The target is small ribosomal subunit protein uS8 from Candidatus Liptonbacteria bacterium.

Target sequence: MYYDLLPKIKNAVLARKASLIVPFSRMNFEVAKVLVKGKYLRDVQKKVINRHNFLEIKIAYLDNQPFLTNFKIFSKPSRHIYVNYRELRSVRNGYGLAILSTPKGILDNREAKKNKVGGEYLFEVW

Starting nanobody (VHH), numbered sequentially along the chain: QVQLQESGGGLVQAGGSLRLSCAASGNISSFRFIGWYRQAPGKEREFVAAIARDGVLFYADSVKGRFTISRDNAKNTVYLQMNSLKPEDTAVYYCASPLEGYWGQGTQVTVSS

Here is the predicted structure of the unmutated complex.
């Protein structure tokens, strides 16, 4: 899930990798797509290798500086944090992004607020 | 694969009530969100109400106080109690777990003035 995915992305960033390959999950695919839209990742694609589904995630850099520098997980298997869309605030004065699981799918905080939908507050990235 | 089947739609006068049911062929307690979405002619599909896996309830502003979502895990069924219905509630109502990709065929609700 995202609490396994995010550390793998951070480790790939620290190792200055161009990409990483992880086992496919629909949740991780939807999370990665939102991060691509938010410019924290360059691309995500579903790949089939030896009849198994994987995600190839391409990391975004500018001048050797990663766009995704860190993350903070809020919802964990032991604790789920739910918010109303009216409670959503900008992350790090607009520098960062919050990712939510909502009835409308995986959305960032800006999209969730625009669509007036709350949900489970998963993690922040910056 | 999970199948979702709606029932309980129909024609009702404004101010009236309807109760929609959604029967699932699988375990609904495993879905991150399950709930109701509606689409009026010529409009985009919109969120109505949902239940999160942990039981937290979500409602669109347009239906708060009038609609109540509930579920019966033993029956793998989700319900939408719709009270104080208005003509603008007229739509096809879909049961769905969008994050898992499951959608019902829809049931028509028509509210006459």
């Amino acid at each position: 899930m995202y609490y396994d995915l995010l550390p793998k992305i951070k480790n790939a960033v620290l190792a200055r990798k161009a990409s990483l390959i992880v086992p496919f999950s629909r949740m991780n695919f939807e999370v990665a797509k939102v991060l691509v839209k938010g410019k924290y990742l360059r691309d995500v694609q579903k790949k089939v290798i030896n009849r198994h589904n994987f995600l190839e995630i391409k990391i975004a850099y500018l001048d050797n500086q990663p766009f995704l520098t860190n993350f903070k997980i809020f919802s964990k298997p032991s604790r789920h944090i739910y918010v109303n869309y009216r409670e959503l605030r900008s992350v790090r004065n607009g520098y960062g992004l919050a990712i939510l699981s909502t009835p409308k799918g995986i959305l960032d905080n800006r999209e969730a607020k625009k669509n007036k939908v709350g949900g489970e507050y998963l993690f922040e990235v910056w | 694969q999970v199948q979702l089947q709606e029932s309980g739609g129909g024609l009702v006068q404004a101010g009236g009530s309807l109760r929609l049911s959604c029967a699932a062929s699988g375990n609904i307690s495993s879905f991150r969100f399950i709930g109701w979405y509606r689409q009026a002619p010529g409009k985009e599909r919109e969120f109505v109400a949902a239940i999160a896996r942990d039981g937290v309830l979500f409602y669109a502003d347009s239906v708060k106080g009038r609609f109540t979502i509930s579920r019966d895990n033993a029956k793998n069924t989700v319900y939408l109690q719709m009270n104080s219905l208005k003509p603008e509630d007229t739509a096809v109502y879909y049961c769905a777990s969008p994050l898992e990709g499951y959608w019902g065929q829809g049931t028509q609700v028509t509210v006459s003035s």

Every structure and binding outcome here comes from computation rather than experiment.

## Variant 1: R53Y and L99I

In the starting design, our first parent, R53 in CDR2 grazes target H80. L99 in CDR3 rests on target I106 and makes a backbone hydrogen bond to target R26. With R53Y and L99I, the variant roughly matches the parent in predicted binding, so the parent stays.

The modelled binder sits differently, however. Y53 brushes target R92 and Y95, while I99 meets target L62, Q65 and F67, with a backbone hydrogen bond to Q65. Similar outcomes can therefore hide different interfaces.

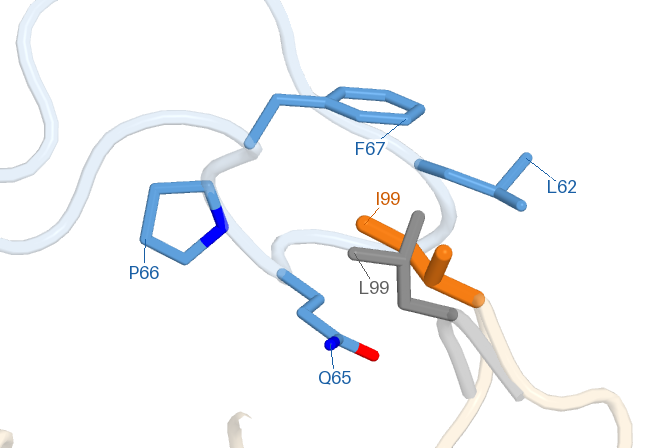
L99I near target L62, Q65 and F67, with the old binder laid onto the new pose (old side chain gray, new orange, target residues blue). Only one of the repeated predictions is pictured each time, with dashes for its possible hydrogen bonds; the text follows the consensus of the predictions, so the two can differ.

## Variant 2: R32W and A50K

Binder R32 in CDR1 lies against target M27, and A50 in CDR2 against target P103. Relative to the parent, R32W with A50K weakens the predicted association.

No reliable pose emerges. A long, charged lysine may not fit where a methyl group meets proline, but its effect cannot be separated from the tryptophan's.

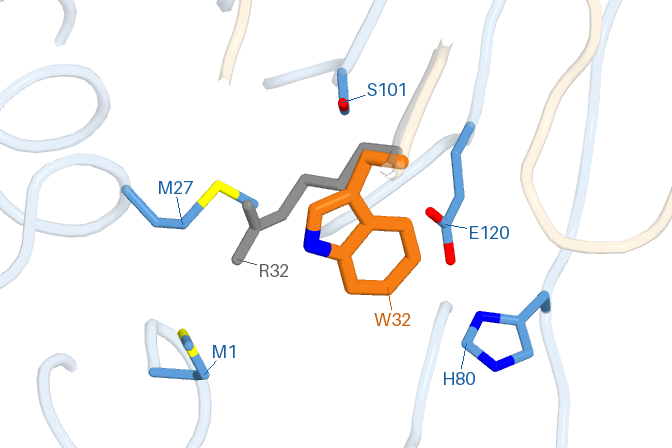
R32W, overlaid on the parent's pose, near target M1, M27 and S101.

## Variant 3: F58S

The ring of binder F58 in CDR2 touches target Y82, P103, G118 and G119. With F58S, the binder's predicted hold on the target loosens.

The variant cannot be placed with confidence. Serine is probably too short to reach across this patch, leaving the surface uncovered.

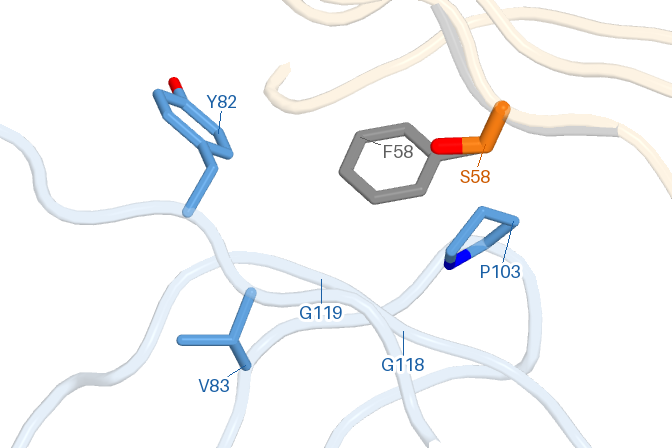
F58S, overlaid on the parent's pose, with target Y82, P103, G118 and G119.

## Variant 4: F58W and E100G

Binder F58 covers the patch around target P103, while E100 in CDR3 only skims target R26. The pair F58W and E100G is predicted to underperform the parent.

Its pose is uncertain. Tryptophan may be too large for the space, or glycine may make CDR3 too flexible, and either could account for the loss.

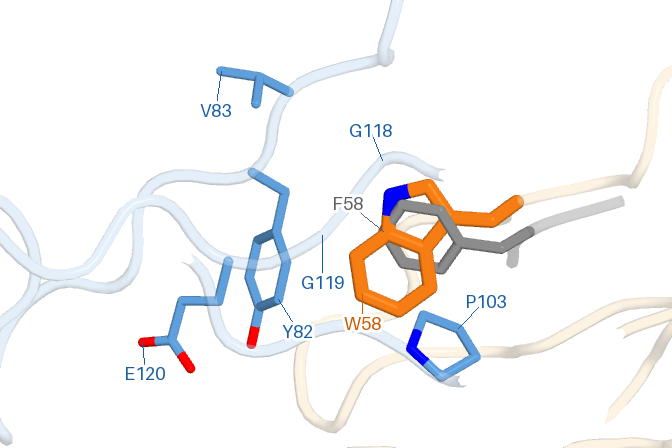
F58W beside target Y82, P103, G118 and G119.

## Variant 5: A52V and V56I

Binder A52 and V56, both in CDR2, lean on target Y82. Relative to the parent, A52V with V56I weakens the computed association.

There is no dependable pose to inspect. Both changes add bulk against the same tyrosine, which suggests crowding, although neither is tested alone.

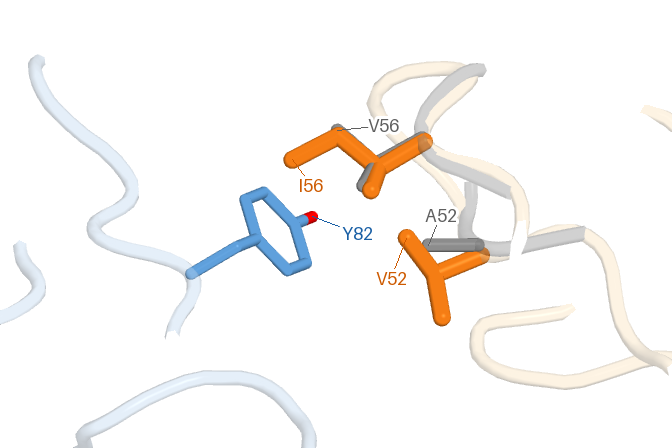
A52V and V56I around target Y82, overlaid on the parent's pose.

## Variant 6: R32I and R53G

Binder R32 contacts target M27, and R53 just reaches target H80. With R32I and R53G, the predicted hold tightens greatly, and this variant becomes the parent.

I32 only brushes target M27 and S101, and G53 has no stable partner, so the new contacts do not explain the gain. Removing a charge beside the nonpolar methionine may help, or glycine may let CDR2 settle differently. The credit belongs to the pair.

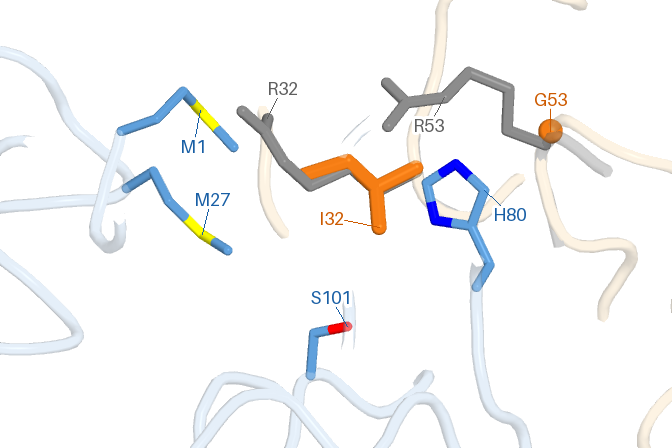
R32I and R53G with target M1, M27, H80 and S101.

## Variant 7: A52Y and L99I

In the new parent, A52 touches target Y82, and L99 lies on target G105 and I106. The variant carrying A52Y and L99I falls far below the parent in predicted binding.

It has no trustworthy pose. A tyrosine at 52 plausibly collides with target Y82, in line with the crowding suspected for valine, though isoleucine's different branching at 99 may also cost something.

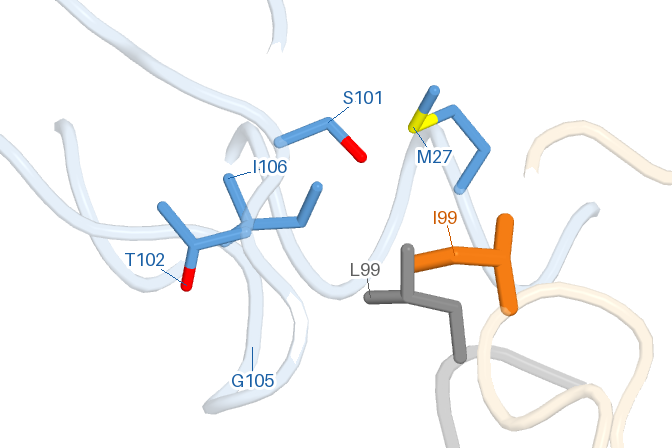
L99I near target T102, G105 and I106.

## Variant 8: D54G

Binder D54 in CDR2 sits against target Y82 and, in this parent, hydrogen-bonds to it. Relative to the parent, D54G greatly weakens the predicted association.

The binder's placement becomes uncertain. Glycine has no side chain to accept a hydrogen bond, so losing the carboxylate is a likely cause, perhaps along with added loop flexibility.

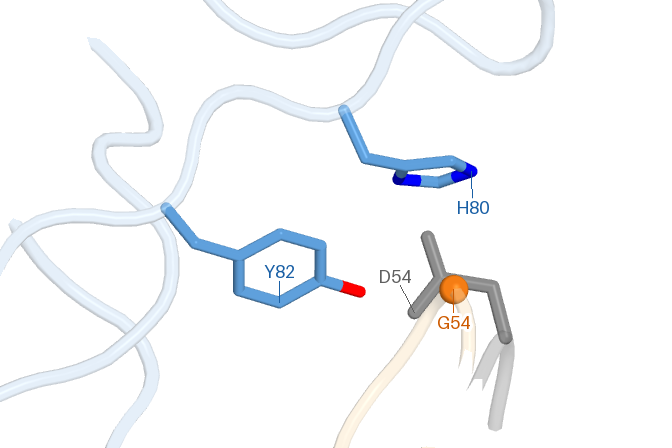
D54G, overlaid on the parent's pose, beside target H80 and Y82.

## Variant 9: D54N

Binder D54, hydrogen-bonded to target Y82, now becomes a neutral amide of nearly the same shape. With D54N, the modelled hold loosens.

N54 still touches target Y82, but the hydrogen bond is gone. Shape alone seems insufficient here, probably because the charged carboxylate is a better hydrogen-bond acceptor than the amide.

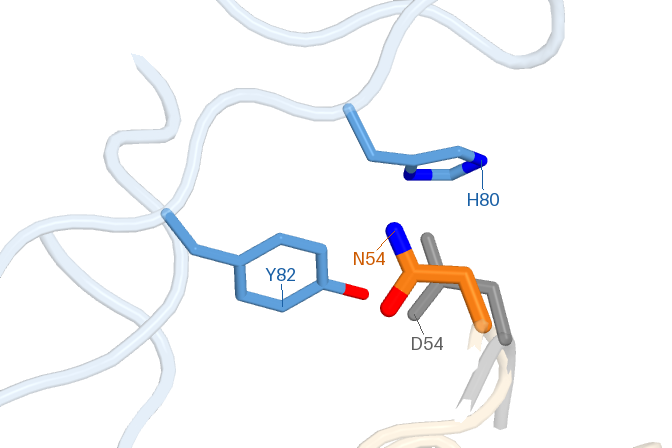
D54N next to target H80 and Y82.

## Variant 10: D54W

A large aromatic group replaces binder D54, the hydrogen-bond partner of target Y82. D54W is predicted to underperform the parent by a wide margin.

No clear pose results. Tryptophan could in principle stack with tyrosine, but here it probably gives up a useful polar contact while adding bulk that is hard to accommodate.

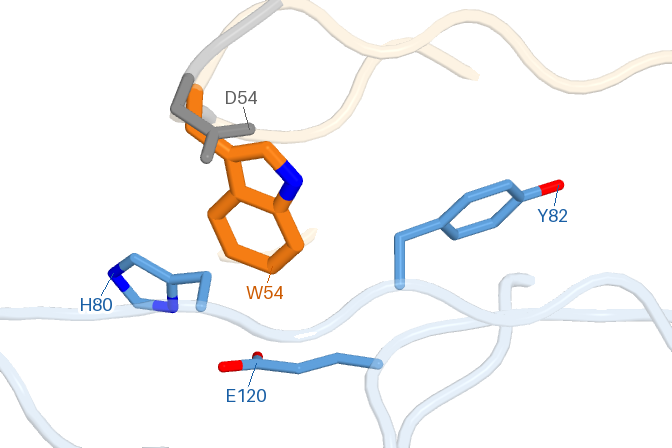
D54W with target H80, Y82 and E120.

## Variant 11: D54L and L99S

Binder D54 bonds to target Y82, and L99 covers target G105 and I106. Relative to the parent, D54L with L99S sharply weakens the expected association.

The complex cannot be modelled reliably. Each change is a plausible mismatch: leucine's side chain cannot hydrogen-bond to the tyrosine, and serine offers the isoleucine little nonpolar surface. Their shares of the loss are unknown.

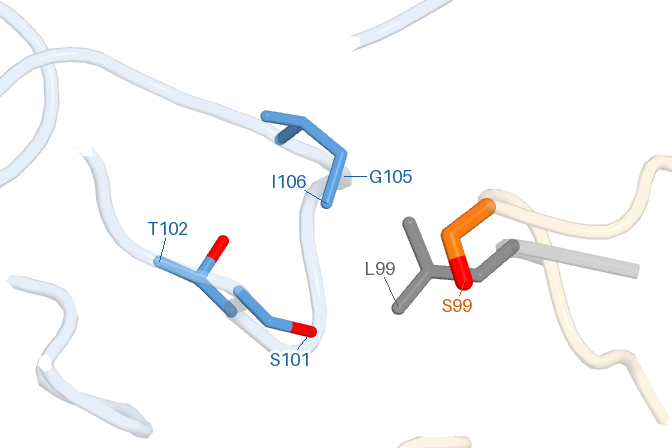
L99S near target S101, T102, G105 and I106.

## Variant 12: F33Y and L99V

Binder F33 in CDR1 lies along target S101, T102 and P103, and L99 on target G105 and I106. With F33Y and L99V, the predicted hold loosens.

Y33 keeps the ring's contacts and adds a hydrogen bond to the backbone of target S101. V99 retains target G105 but loses I106, and binder F47 loses target V117. The lost packing may outweigh the new bond, which also carries the cost of stripping water from a hydroxyl.

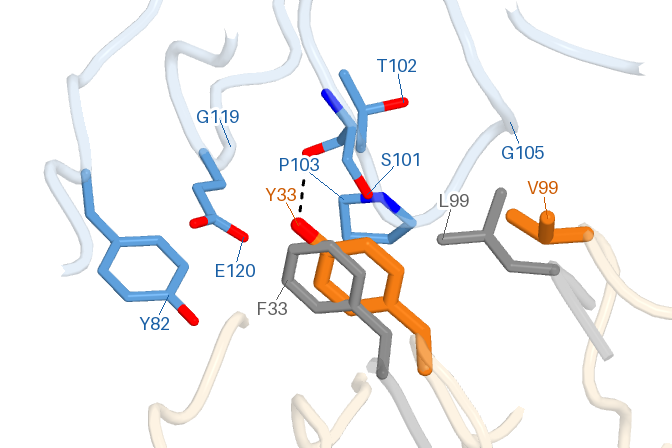
F33Y and L99V along target S101, T102, P103 and G105.

## Variant 13: A52S

Binder A52 presents its methyl group to target Y82. A52S outperforms the parent in predicted binding and is carried forward.

S52 stays against target Y82 and now hydrogen-bonds to it, while binder D54 gains packing and a hydrogen bond with target H80. Serine appears small enough to fit, and its hydroxyl may steady CDR2 in a position that also benefits its neighbor.

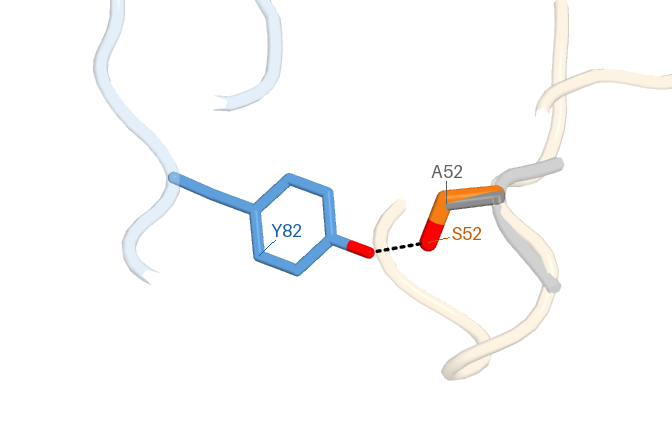
A52S beside target Y82.

## Variant 14: I32E and F33Y

Binder I32 lightly touches target M27 and S101, and F33 rests on target S101 through P103. Relative to the parent, I32E with F33Y greatly weakens the predicted association.

The binder adopts another pose. E32 grazes target I21, and Y33 contacts target I21, V22 and P23, hydrogen-bonding to the I21 backbone. A negative charge may be unwelcome near target M27, but F33Y has now appeared in two losing pairs and may share the blame.

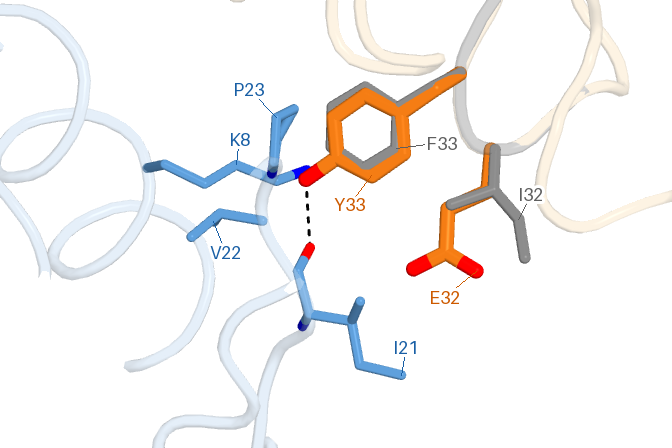
F33Y and I32E near target I21, V22 and P23, with the old binder laid onto the new pose.

## Variant 15: D54N

D54N returns in a parent containing S52, where binder D54 touches and hydrogen-bonds to both target H80 and Y82. With this change, the computed hold loosens greatly.

N54 makes neither bond and only skims the two rings. The penalty is larger than in variant 9, plausibly because the aspartate now does more. The cost of a change depends on its surroundings.

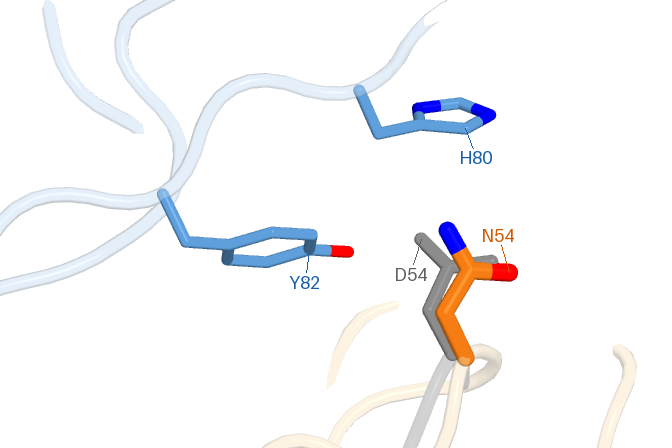
D54N with target H80 and Y82.

## Variant 16: I32Y and G53R

Binder I32 has only marginal contact with target M27 and S101, and G53 has no consistent contact. Together, I32Y and G53R are predicted to outperform the parent, and both are kept.

Y32 settles against target M27, an aromatic and methionine pairing that is often favorable. R53 lies against target H80, hydrogen-bonds to it and forms a salt bridge with target E120. Either change could drive the gain. Arginine at 53 hardly engaged the target in the starting design, so its new neighbors may help position it.

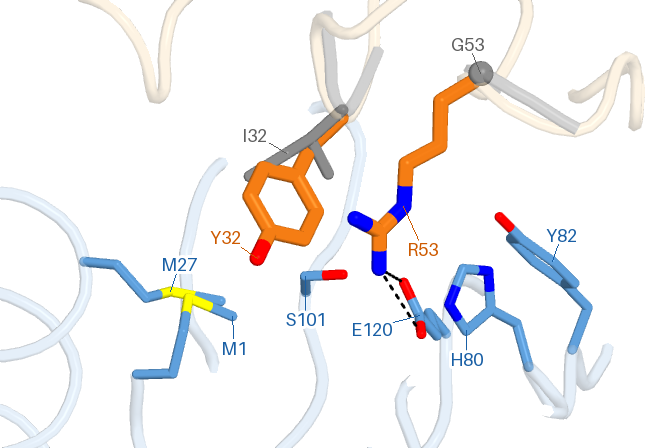
I32Y and G53R with target M27, H80, Y82 and E120.

## Variant 17: A50D and R53K

Binder A50 touches target P103, and R53 engages target H80 and E120. Relative to the parent, A50D with R53K severely weakens the predicted association.

No convincing pose is found. As in variant 2, a charge at 50 may be costly to bury against proline. Lysine keeps the charge at 53 but may miss arginine's hydrogen-bond geometry, so the cause remains open.

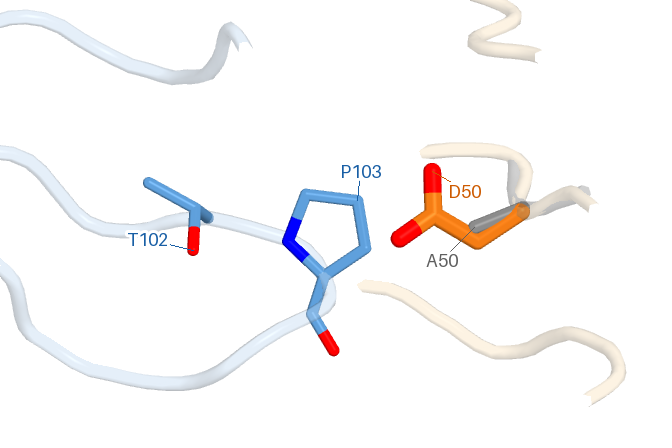
A50D, overlaid on the parent's pose, near target T102 and P103.

## Variant 18: Y32F and R53N

Binder Y32 rests on target M27, while R53 links target H80 and E120. With Y32F and R53N, the predicted hold is about unchanged, and the parent stays.

F32 contacts target M1 and M27, and N53 hydrogen-bonds to target Y82 in place of arginine's contacts. Binder F33 loses target G119, and L99 loses its backbone bond to target R26. Gains may offset losses, and in this combination neither the hydroxyl at 32 nor the salt bridge seems essential.

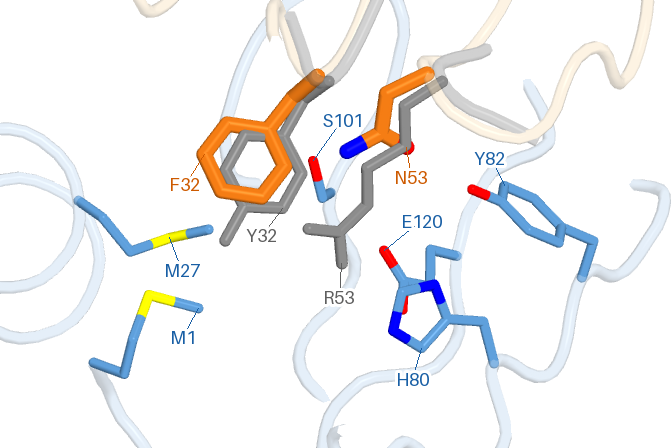
Y32F and R53N with target M1, M27, H80, Y82 and E120.

## Variant 19: F58Q

Binder F58 spans target Y82, P103, G118 and G119. F58Q roughly matches the parent in predicted binding and is not carried forward.

Q58 touches target P103, V117 and G118 and hydrogen-bonds to the G118 backbone, while binder D61 loses its bond to target Y85. Unlike serine, glutamine seems long enough to reach this patch, with a polar contact making up for the missing ring.

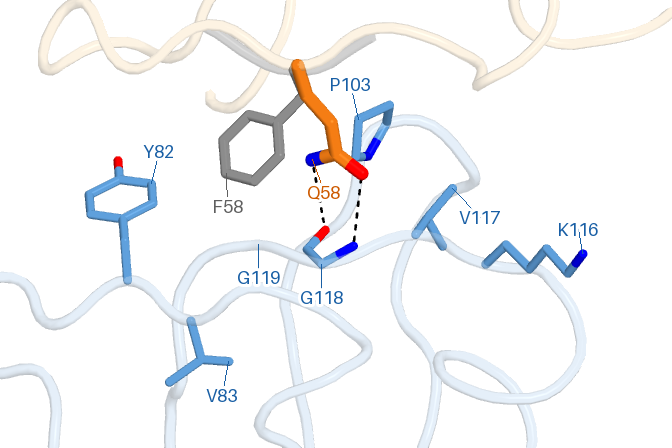
F58Q among target Y82, P103, V117, G118 and G119.

## What the target wants

The best design is variant 16, which differs from the start by R32Y and A52S, position 53 having returned to arginine. It is predicted to bind far better than the start, and its interface is modelled with confidence.

Final sequence: QVQLQESGGGLVQAGGSLRLSCAASGNISSFYFIGWYRQAPGKEREFVAAISRDGVLFYADSVKGRFTISRDNAKNTVYLQMNSLKPEDTAVYYCASPLEGYWGQGTQVTVSS

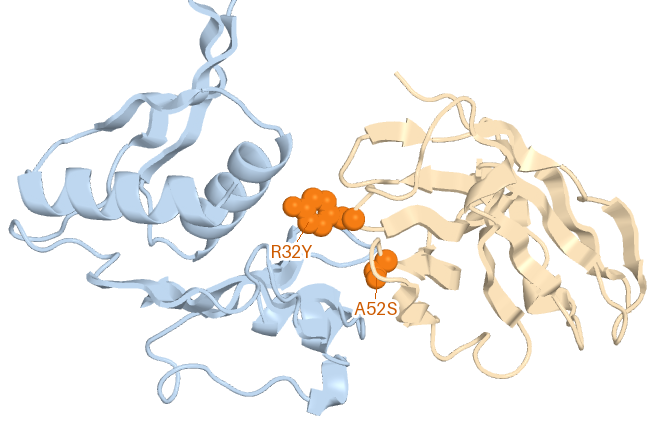
The whole final complex, with the target pale blue, the binder pale orange and the changed side chains Y32 and S52 as orange spheres.

The predictions favor a largely nonpolar cradle around target P103, formed by binder F33, A50 and F58 with framework Y37 and F47. Position 58 appears to need reach without excess bulk, as phenylalanine or glutamine provides. Alongside, they favor tyrosine or phenylalanine at binder 32 against target M27, and leucine at 99 against target I106. Binder Y37 bonds to the backbone of target P103, and D61 to target Y85 and R86, but no variant tests the framework.

Around target H80 and Y82, the predictions favor compact hydrogen-bonding side chains on the binder: serine at 52 and especially aspartate at 54, where every replacement tried does worse. Position 53 is more permissive, with arginine and asparagine each finding partners.

The clearest things to avoid are replacing binder D54 and shortening 58 to serine. On the weaker evidence of paired changes, the predictions also disfavor charge at 32 or 50, tyrosine at 33, bulk at 52 and a smaller side chain at 99.